Side-chain swaps in a minibinder against a HEPN domain-containing protein

The target is a HEPN domain-containing protein from Actinomycetes.

Target sequence, possibly one domain of the protein: MVLHVGAHALRRRRMQLRDSAGRVAEGGDAVTSCLLLFYAAECALKERVLIRKGLRDTSLLEPTHDLWKLAKDLGLPRRLGAALRGMQNCRTAGQPAVNVAIADLHQAWRYGVKLHVEDEKRARDLLDELITWCEQD

Starting binder sequence: SDAEAALARLMDEFRPELIELGSVDDNLRASGSSSAAGRAEIDRRARAILRDKRRRARRIGTPEARAFAEQVKEILEELFELDLS

The predicted pose of the binder on its target:
């Protein structure tokens, strides 16, 4: 069953997920925190898409975890779009290191795959910046 | 390996270059520069980045480095609405 939700529900969920991501990070579980923050950013972007298109709920949106696909038509500053595109070149911390596309970051984090430390920091900062941008526009 | 390290350095250098190009484009759009002049400036800078990454990828010589150079072209074209053929 596919659940369709409105912008108000997405906003509430975004806030819950962002708060939880913060608490989990303070507890030392960076991978779980990143996953929660990813879903918060996804909710934020979907909320913006619904608002921009005048849609009542997500029923007409293609299901996707690709944040770039959600964001590219929202009128992001080019700097922010460039930062988001840079996440599609994140490297895992393991051996061998593997490139992870933005559409697959959530899956990597769901299975506990840790990113290279600089890519993890960059991803967290970007996800926070995306959420903040969505809240102010 | 040395090739893997060289490619990692290219990737690490490209990210801030990409972000800076985005900032330049934002500033040109905000400054009231003519659309044609601003687009030409972005095109010129994007071509310089691509030329550098292609040259260095060729020096590395691996399939992975060649694939990255093609990815650089695709990213620049998509983000900045350019044709870098």
């Amino acid at each position: 069953m596919v659940l369709h939700v409105g912008a108000h529900a997405l906003r509430r969920r975004r806030m819950q997920l962002r708060d939880s991501a913060g608490r989990v990070a303070e507890g030392g579980d960076a991978v779980t925190s990143c996953l929660l923050l990813f879903y918060a950013a996804e909710c934020a972007l979907k909320e913006r898409v619904l608002i921009r298109k005048g849609l009542r709920d997500t029923s007409l949106l293609e299901p996707t975890h690709d944040l770039w696909k959600l964001a590219k038509d929202l009128g992001l500053p080019r700097r922010l779009g460039a930062a988001l595109r840079g996440m599609q070149n994140c490297r895992t911390a393991g051996q061998p290191a593997v490139n992870v596309a933005i559409a697959d970051l959530h899956q990597a984090w769901r299975y506990g795959v840790k990113l290279h430390v600089e890519d993890e920091k960059r991803a967290r900062d970007l996800l926070d910046e995306l959420i903040t941008w969505c809240e102010q526009d | 390996s040395d090739a893997e390290a060289a490619l990692a350095r290219l990737m690490d250098e490209f990210r801030p270059e990409l972000i800076e190009l985005g900032s330049v484009d934002d500033n040109l759009r905000a400054s009231g520069s003519s659309s044609a002049a601003g687009r030409a400036e972005i095109d010129r800078r994007a071509r310089a980045i691509l030329r550098d990454k292609r040259r260095r990828a060729r020096r590395i010589g691996t399939p992975e480095a060649r694939a990255f150079a093609e990815q650089v072209k695709e990213i620049l074209e998509e983000l900045f609405e350019l044709d870098l053929s």

All structures and binding changes described here are computed predictions, not measurements.

Design 1 makes two swaps in the starting binder, S to R at position 23 and E to D at position 78, which together are expected to improve binding. On the binder's first helix, S23 only grazes target R79, whereas R23 lies against it despite their shared positive charge. On the third helix, the shorter D78 keeps the hydrogen bond to target W68 and the salt bridge to target R85, but gives up packing against W68. Binder R15 also gains a hydrogen bond to the backbone of target G86, and binder L18 reaches target R85. These additions may outweigh the lost packing. The design becomes the template, the sequence on which new swaps are made.

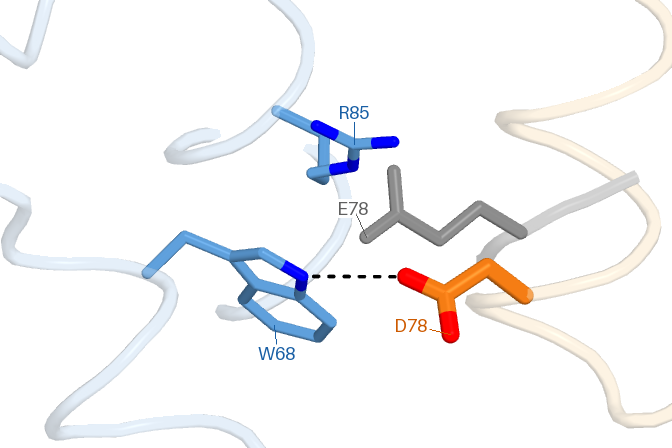
E to D at position 78 beside target W68 and R85, with the old side chain gray, the new one orange and target residues blue. The close-ups each come from a single predicted structure, whose polar contacts are dashed; the text follows the consensus of the predictions, so the two can differ.

Design 2 swaps R to D at position 23 and D to I at position 26. According to the structural model, this greatly decreases binding. In the template, binder D26 rests against target P77 and R78 and hydrogen bonds to the backbone of target R78 and R79. An isoleucine side chain cannot accept such bonds, a plausible cause of the loss, although the variant cannot be placed reliably on the target. Neither swap is kept.

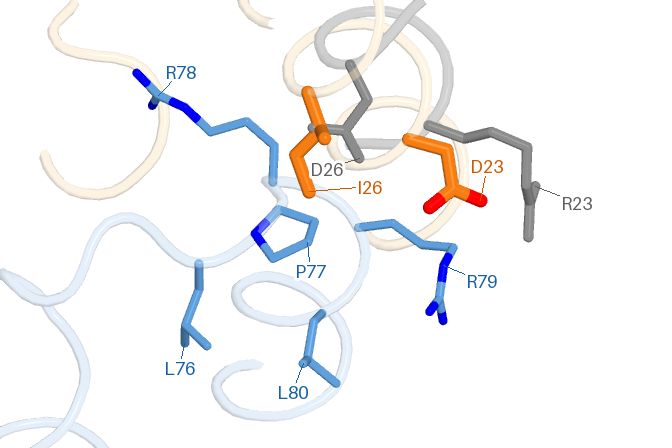
D to I at position 26 and R to D at position 23, overlaid on the template pose near target P77, R78 and R79.

Design 3 combines I to V at position 19, I to E at position 75 and L to V at position 79. Its predicted interaction with the target benefits. Binder V19 touches target R79, A82 and A83, as I19 does. On the third helix, E75 preserves the packing of I75 against target R85 and adds a salt bridge to it. Binder V79 keeps its backbone hydrogen bond to target R78 and its contacts with target G81 and A82, while trading target W68 for R85. Binder D78 gains packing on R85 but loses its hydrogen bond to W68, and binder L18 loses contact with R85. The new charge pair is an attractive explanation, though no swap is tested alone. All three enter the template.

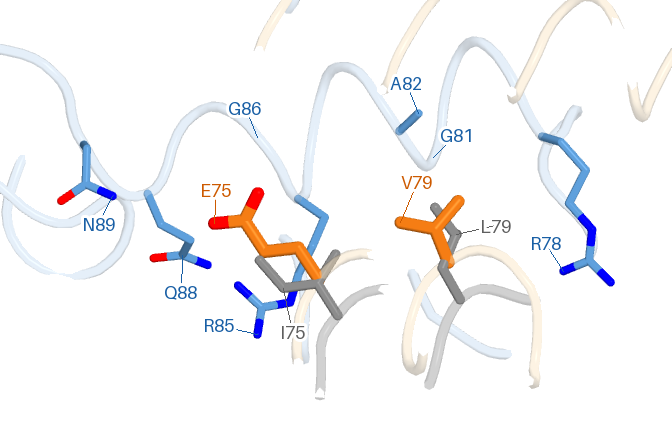
L to V at position 79 and I to E at position 75, with target R78, G81, A82 and R85.

Design 4 swaps E to D at position 75 and D to L at position 78. Set against the template, it is predicted to bind about the same. Binder D75 retains both the packing and the salt bridge with target R85, while binder L78 loses R85 and touches only target W68. One acidic partner for that arginine may therefore be enough. The template is unchanged.

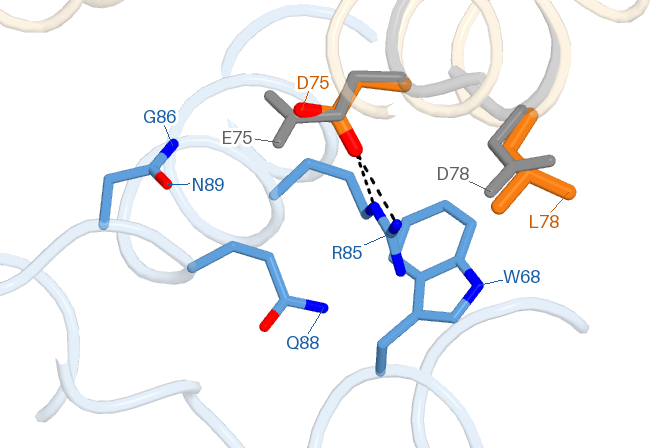
E to D at position 75 and D to L at position 78, near target W68 and R85.

Design 5 swaps R to Q at position 23 and V to W at position 79. The computed outcome for target engagement is a large loss. No dependable bound arrangement emerges. Binder R23 lies against target R79 in the template, and binder V79 sits close to the target helix at G81, A82 and R85, where a tryptophan ring is probably too bulky. Both swaps are dropped.

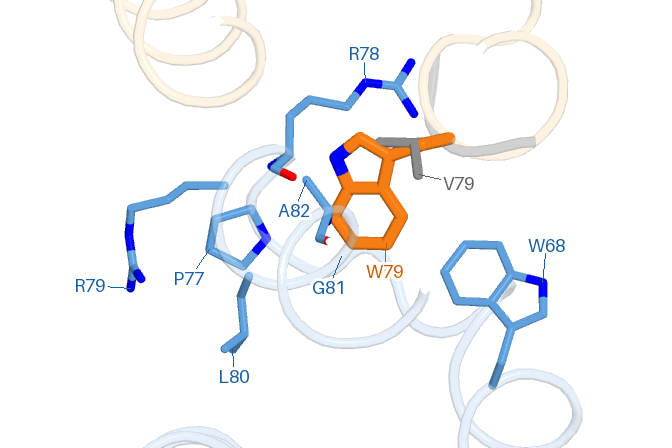
V to W at position 79, overlaid on the template pose near target W68, G81 and A82.

For design 6, with D to Q at position 26, R to E at position 29 and R to A at position 39, the prediction is much weaker binding than the template. Binder R29 and R39, on the first and second helices, both lie near target R78, so replacing them should in principle ease charge repulsion. Yet the model finds no convincing complex. Any such relief may be outweighed by disturbing the hydrogen bonds from binder D26 to the target backbone. The template stands.

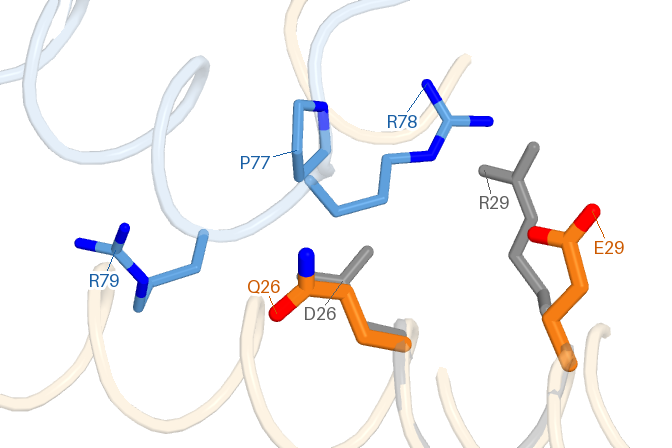
D to Q at position 26 and R to E at position 29, overlaid on the template pose near target P77, R78 and R79.

In design 7, D to L at position 12 together with R to K at position 29 is expected to weaken binding. Binder position 12 has no stable target contact with either side chain, and K29 keeps a positive charge near target R78, as R29 does. Binder D78 stops packing against target R85, but the contacts offer no clear explanation for the loss. The swaps are not retained.

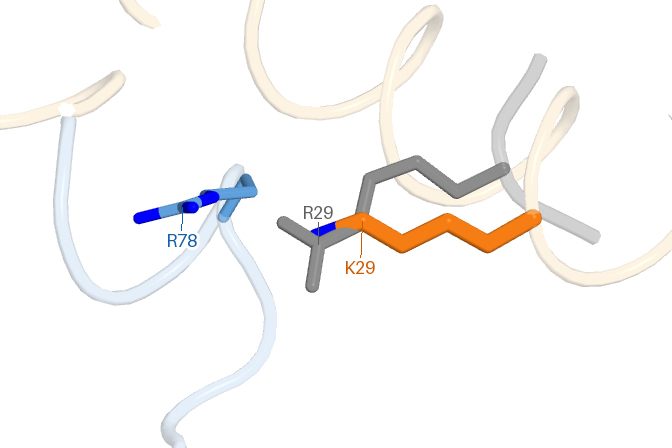
R to K at position 29 beside target R78.

Design 8 swaps D to E at both positions 26 and 78. According to the model, this sharply decreases binding. The bound geometry is uncertain, even though both charges are preserved. Binder E78 already pairs with target R85 in the starting design, so suspicion falls on position 26, where an extra methylene could push the carboxylate out of reach of the backbone of target R78 and R79. The template keeps both aspartates.

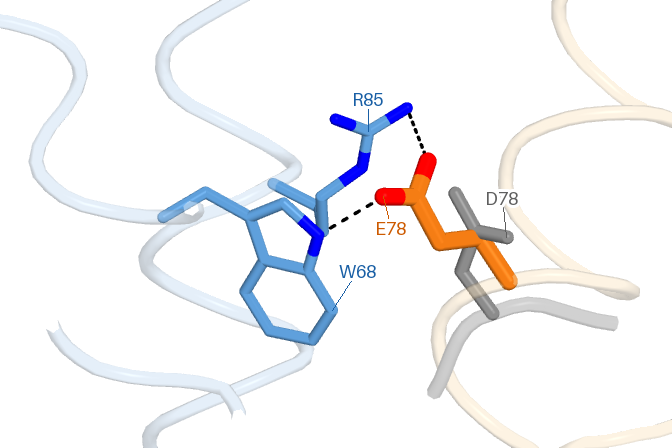
D to E at position 78 beside target W68 and R85.

Design 9 swaps P to R at position 16 and L to F at position 18, both on the first helix. The modelled interaction with the target benefits. Binder L18 touches only target A82, whereas the broader F18 covers target A82, R85 and G86. Glycine has no side chain, which may leave room for a flat ring against the helix. Binder V79 gains contact with target W68, while binder R15 loses its hydrogen bond to target G86. Neither P16 nor R16 contacts the target steadily, but removing a proline could stabilize the binder helix, so either swap may contribute. Both pass into the template.

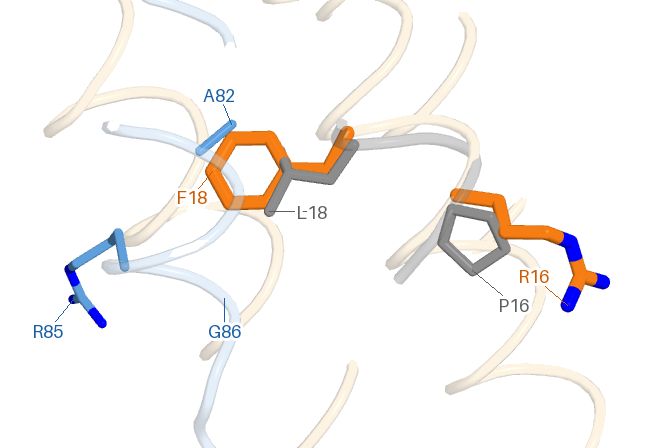
L to F at position 18 and P to R at position 16, with target A82, R85 and G86.

Design 10 swaps F to W at position 68 and F to R at position 80. Compared with the template, it is predicted to bind far more weakly. In the template's third helix, F68 only brushes target N89, while F80 lies against target R78. An aromatic ring is a good neighbor for arginine, and a second positive charge there could repel it. This remains an inference, as the variant has no trustworthy placement. It is set aside.

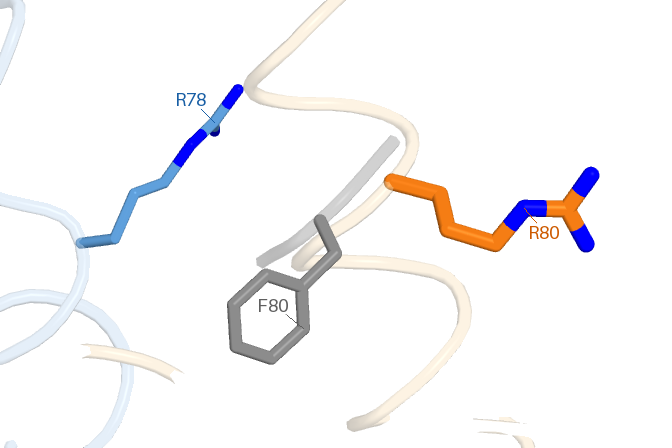
F to R at position 80, overlaid on the template pose beside target R78.

For design 11, with M to D at position 11, D to E at position 26 and R to S at position 29, predicted binding is greatly weakened. The model cannot settle on a complex. In the template, binder M11 touches target N89 and binder R29 lies along target R78, contacts that shorter side chains may miss. The longer acid at position 26 may again fit the target backbone poorly. None of the swaps is kept.

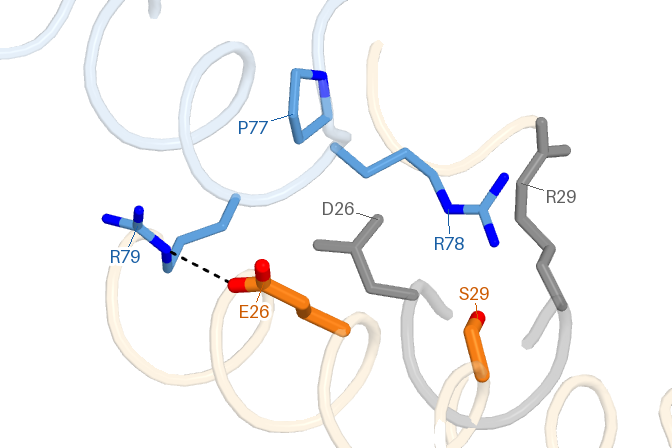
D to E at position 26 and R to S at position 29, near target P77, R78 and R79.

Design 12 swaps G to A at position 22, D to E at position 26 and V to L at position 79, and is expected to weaken binding severely. Its contacts cannot be assigned with confidence. Binder G22 skims target R78 and R79, so an added methyl group might crowd them. Because binder L79 is accommodated in the starting design, positions 22 and 26 are the likelier causes. The template stays as it is.

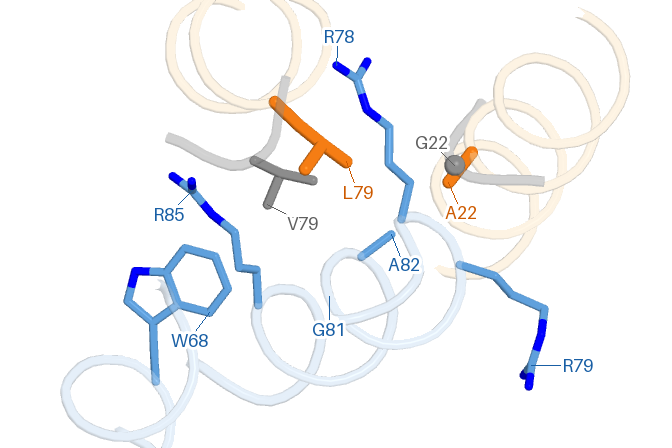
V to L at position 79 and G to A at position 22, near target W68, R78, R79 and A82.

Design 13 swaps V to I at position 19, R to P at position 23 and D to N at position 25. In the structural model, binding decreases steeply, and no well-defined complex remains. Binder I19 fits in earlier designs, and binder R23 now has only marginal contact with target R79. However, proline could distort the first helix, and neutral N25 cannot reproduce the salt bridge between binder D25 and target R78. The swaps are discarded.

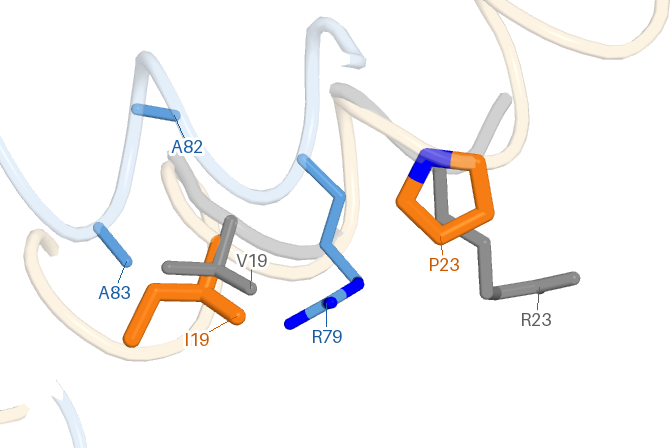
V to I at position 19 and R to P at position 23, overlaid on the template pose near target R79, A82 and A83.

Design 14 swaps R to F at position 23, D to M at position 25 and E to W at position 75. Its predicted interaction with the target suffers badly, leaving no reliable docking. In the template, binder D25 pairs with target R78 and binder E75 with target R85. Uncharged replacements might still lie against these arginines but cannot form salt bridges, which probably matters more than the change at the peripheral position 23. The template is retained.

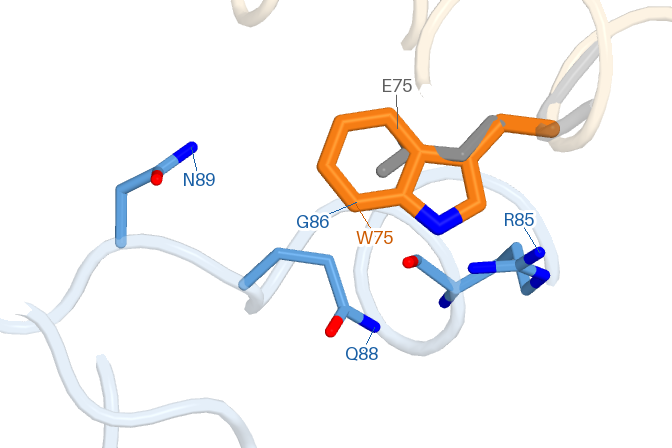
E to W at position 75, overlaid on the template pose near target R85, G86, Q88 and N89.

Design 15 swaps R to A at position 15, D to Y at position 25 and D to L at position 78. Relative to the template, it is computed to bind much more weakly, and its position on the target is unresolved. Binder L78 is tolerated in design 4, which points toward the other swaps. Alanine is probably too short to replace binder R15 against target R122, and tyrosine removes the charge that binder D25 offers target R78. Nothing is carried forward.

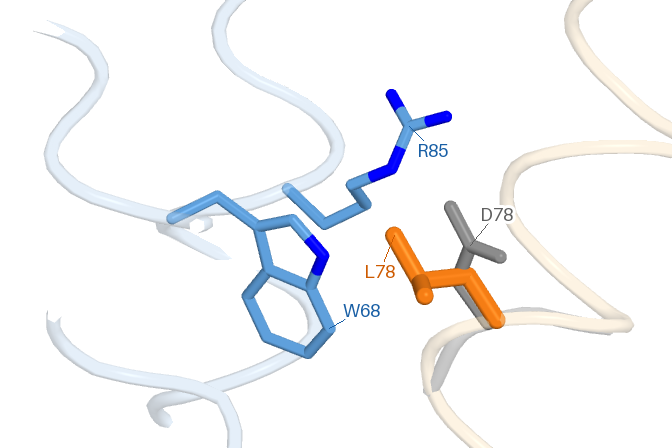
D to L at position 78, overlaid on the template pose near target W68 and R85.

Design 16 swaps G to Q at position 22, R to W at position 29 and V to F at position 79. The predicted result for target engagement is a heavy loss. In the template, binder G22 and R29 lie near target R78, and binder V79 fits among target W68, G81, A82 and R85. All three replacements add bulk and may hold the helices apart, though there is no credible bound structure in which to check this. The template does not change.

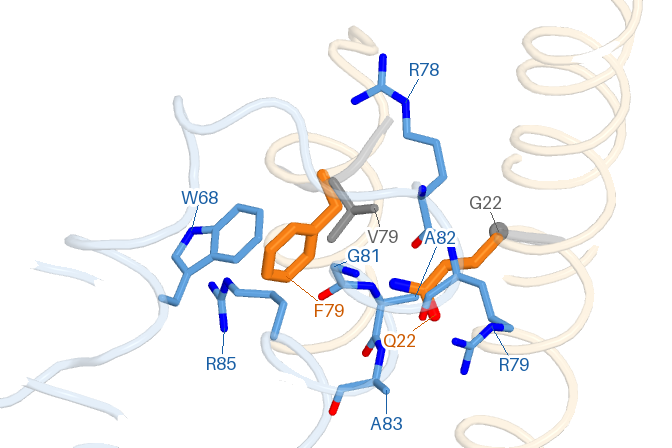
V to F at position 79 and G to Q at position 22, overlaid on the template pose near target W68, R78, R79 and A82.

For design 17, with E to N at position 75 and F to Y at position 80, the model calls binding weakened relative to the template. Binder Y80 lies against target R78 just as F80 does. Binder N75 still touches target R85, but a hydrogen bond replaces the salt bridge of E75. This suggests that the charge at position 75 matters, although a cost from the tyrosine hydroxyl cannot be excluded. Neither swap is adopted.

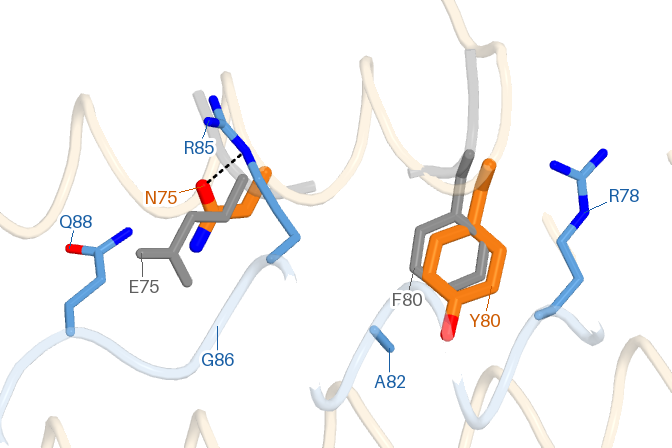
E to N at position 75 and F to Y at position 80, with target R78 and R85.

In design 18, F to H at position 18 with Q to V at position 71 is expected to weaken binding greatly. The model gives no assured binding mode. Binder Q71 makes only glancing contact with target Q88, whereas binder F18 spreads across target A82, R85 and G86. The smaller, more polar histidine may suit that patch poorly, and valine may also be less favorable within the third helix. Both swaps are left out.

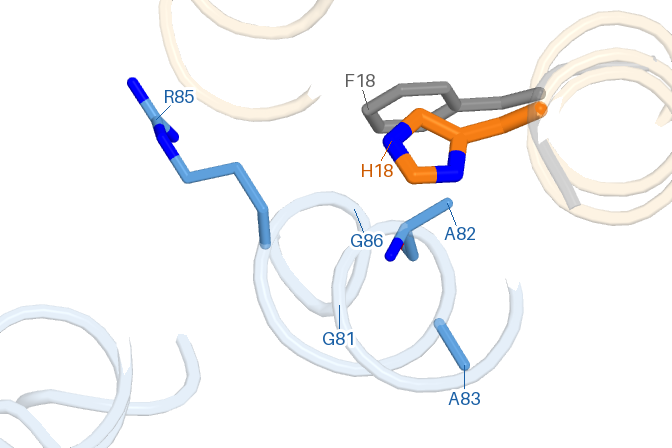
F to H at position 18, overlaid on the template pose near target A82, R85 and G86.

The best design overall is design 9, which accumulates the swaps of designs 1, 3 and 9. Its interface is modelled with confidence, and it is predicted to bind far better than the starting binder.

Final binder sequence: SDAEAALARLMDEFRREFVELGRVDDNLRASGSSSAAGRAEIDRRARAILRDKRRRARRIGTPEARAFAEQVKEELEDVFELDLS

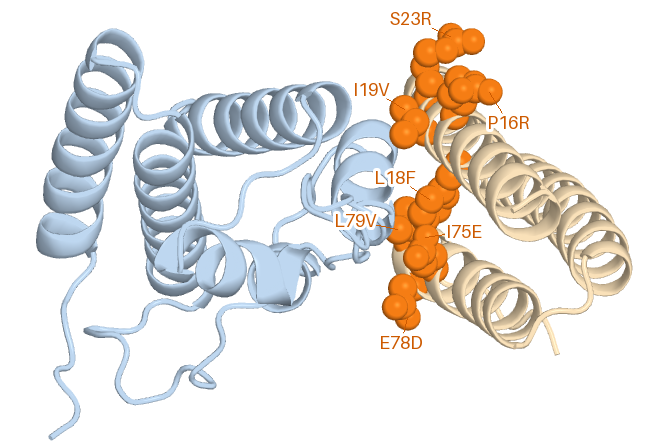
The whole final complex, with the target pale blue, the binder pale orange and side chains that differ from the start as orange spheres.

The predictions favor a binder whose first and third helices bring acidic side chains to target R78 and R85 and cover the small residues around target A82 with nonpolar ones. Around target R78, binder D25 and E81 form salt bridges, F80 supplies an aromatic face, and D26 hydrogen bonds to the target backbone. Every design that replaces D25 or D26 fares far worse, even with glutamate at position 26, although each also carries other swaps. At target R85, the model favors an acid at binder position 75, while the acid at position 78 appears more dispensable.

For the nonpolar contacts, the favored binder combines phenylalanine at position 18 with compact valines at positions 19 and 79, while M11 and R15 add packing against target N89 and R122. With the caution that all swaps are assessed in groups, the predictions argue against large aromatic residues at position 79, added bulk at position 22, a polar ring at position 18, a positive charge at position 80 and proline within the first helix. They give no support to trading away the acids at positions 25, 26 and 75.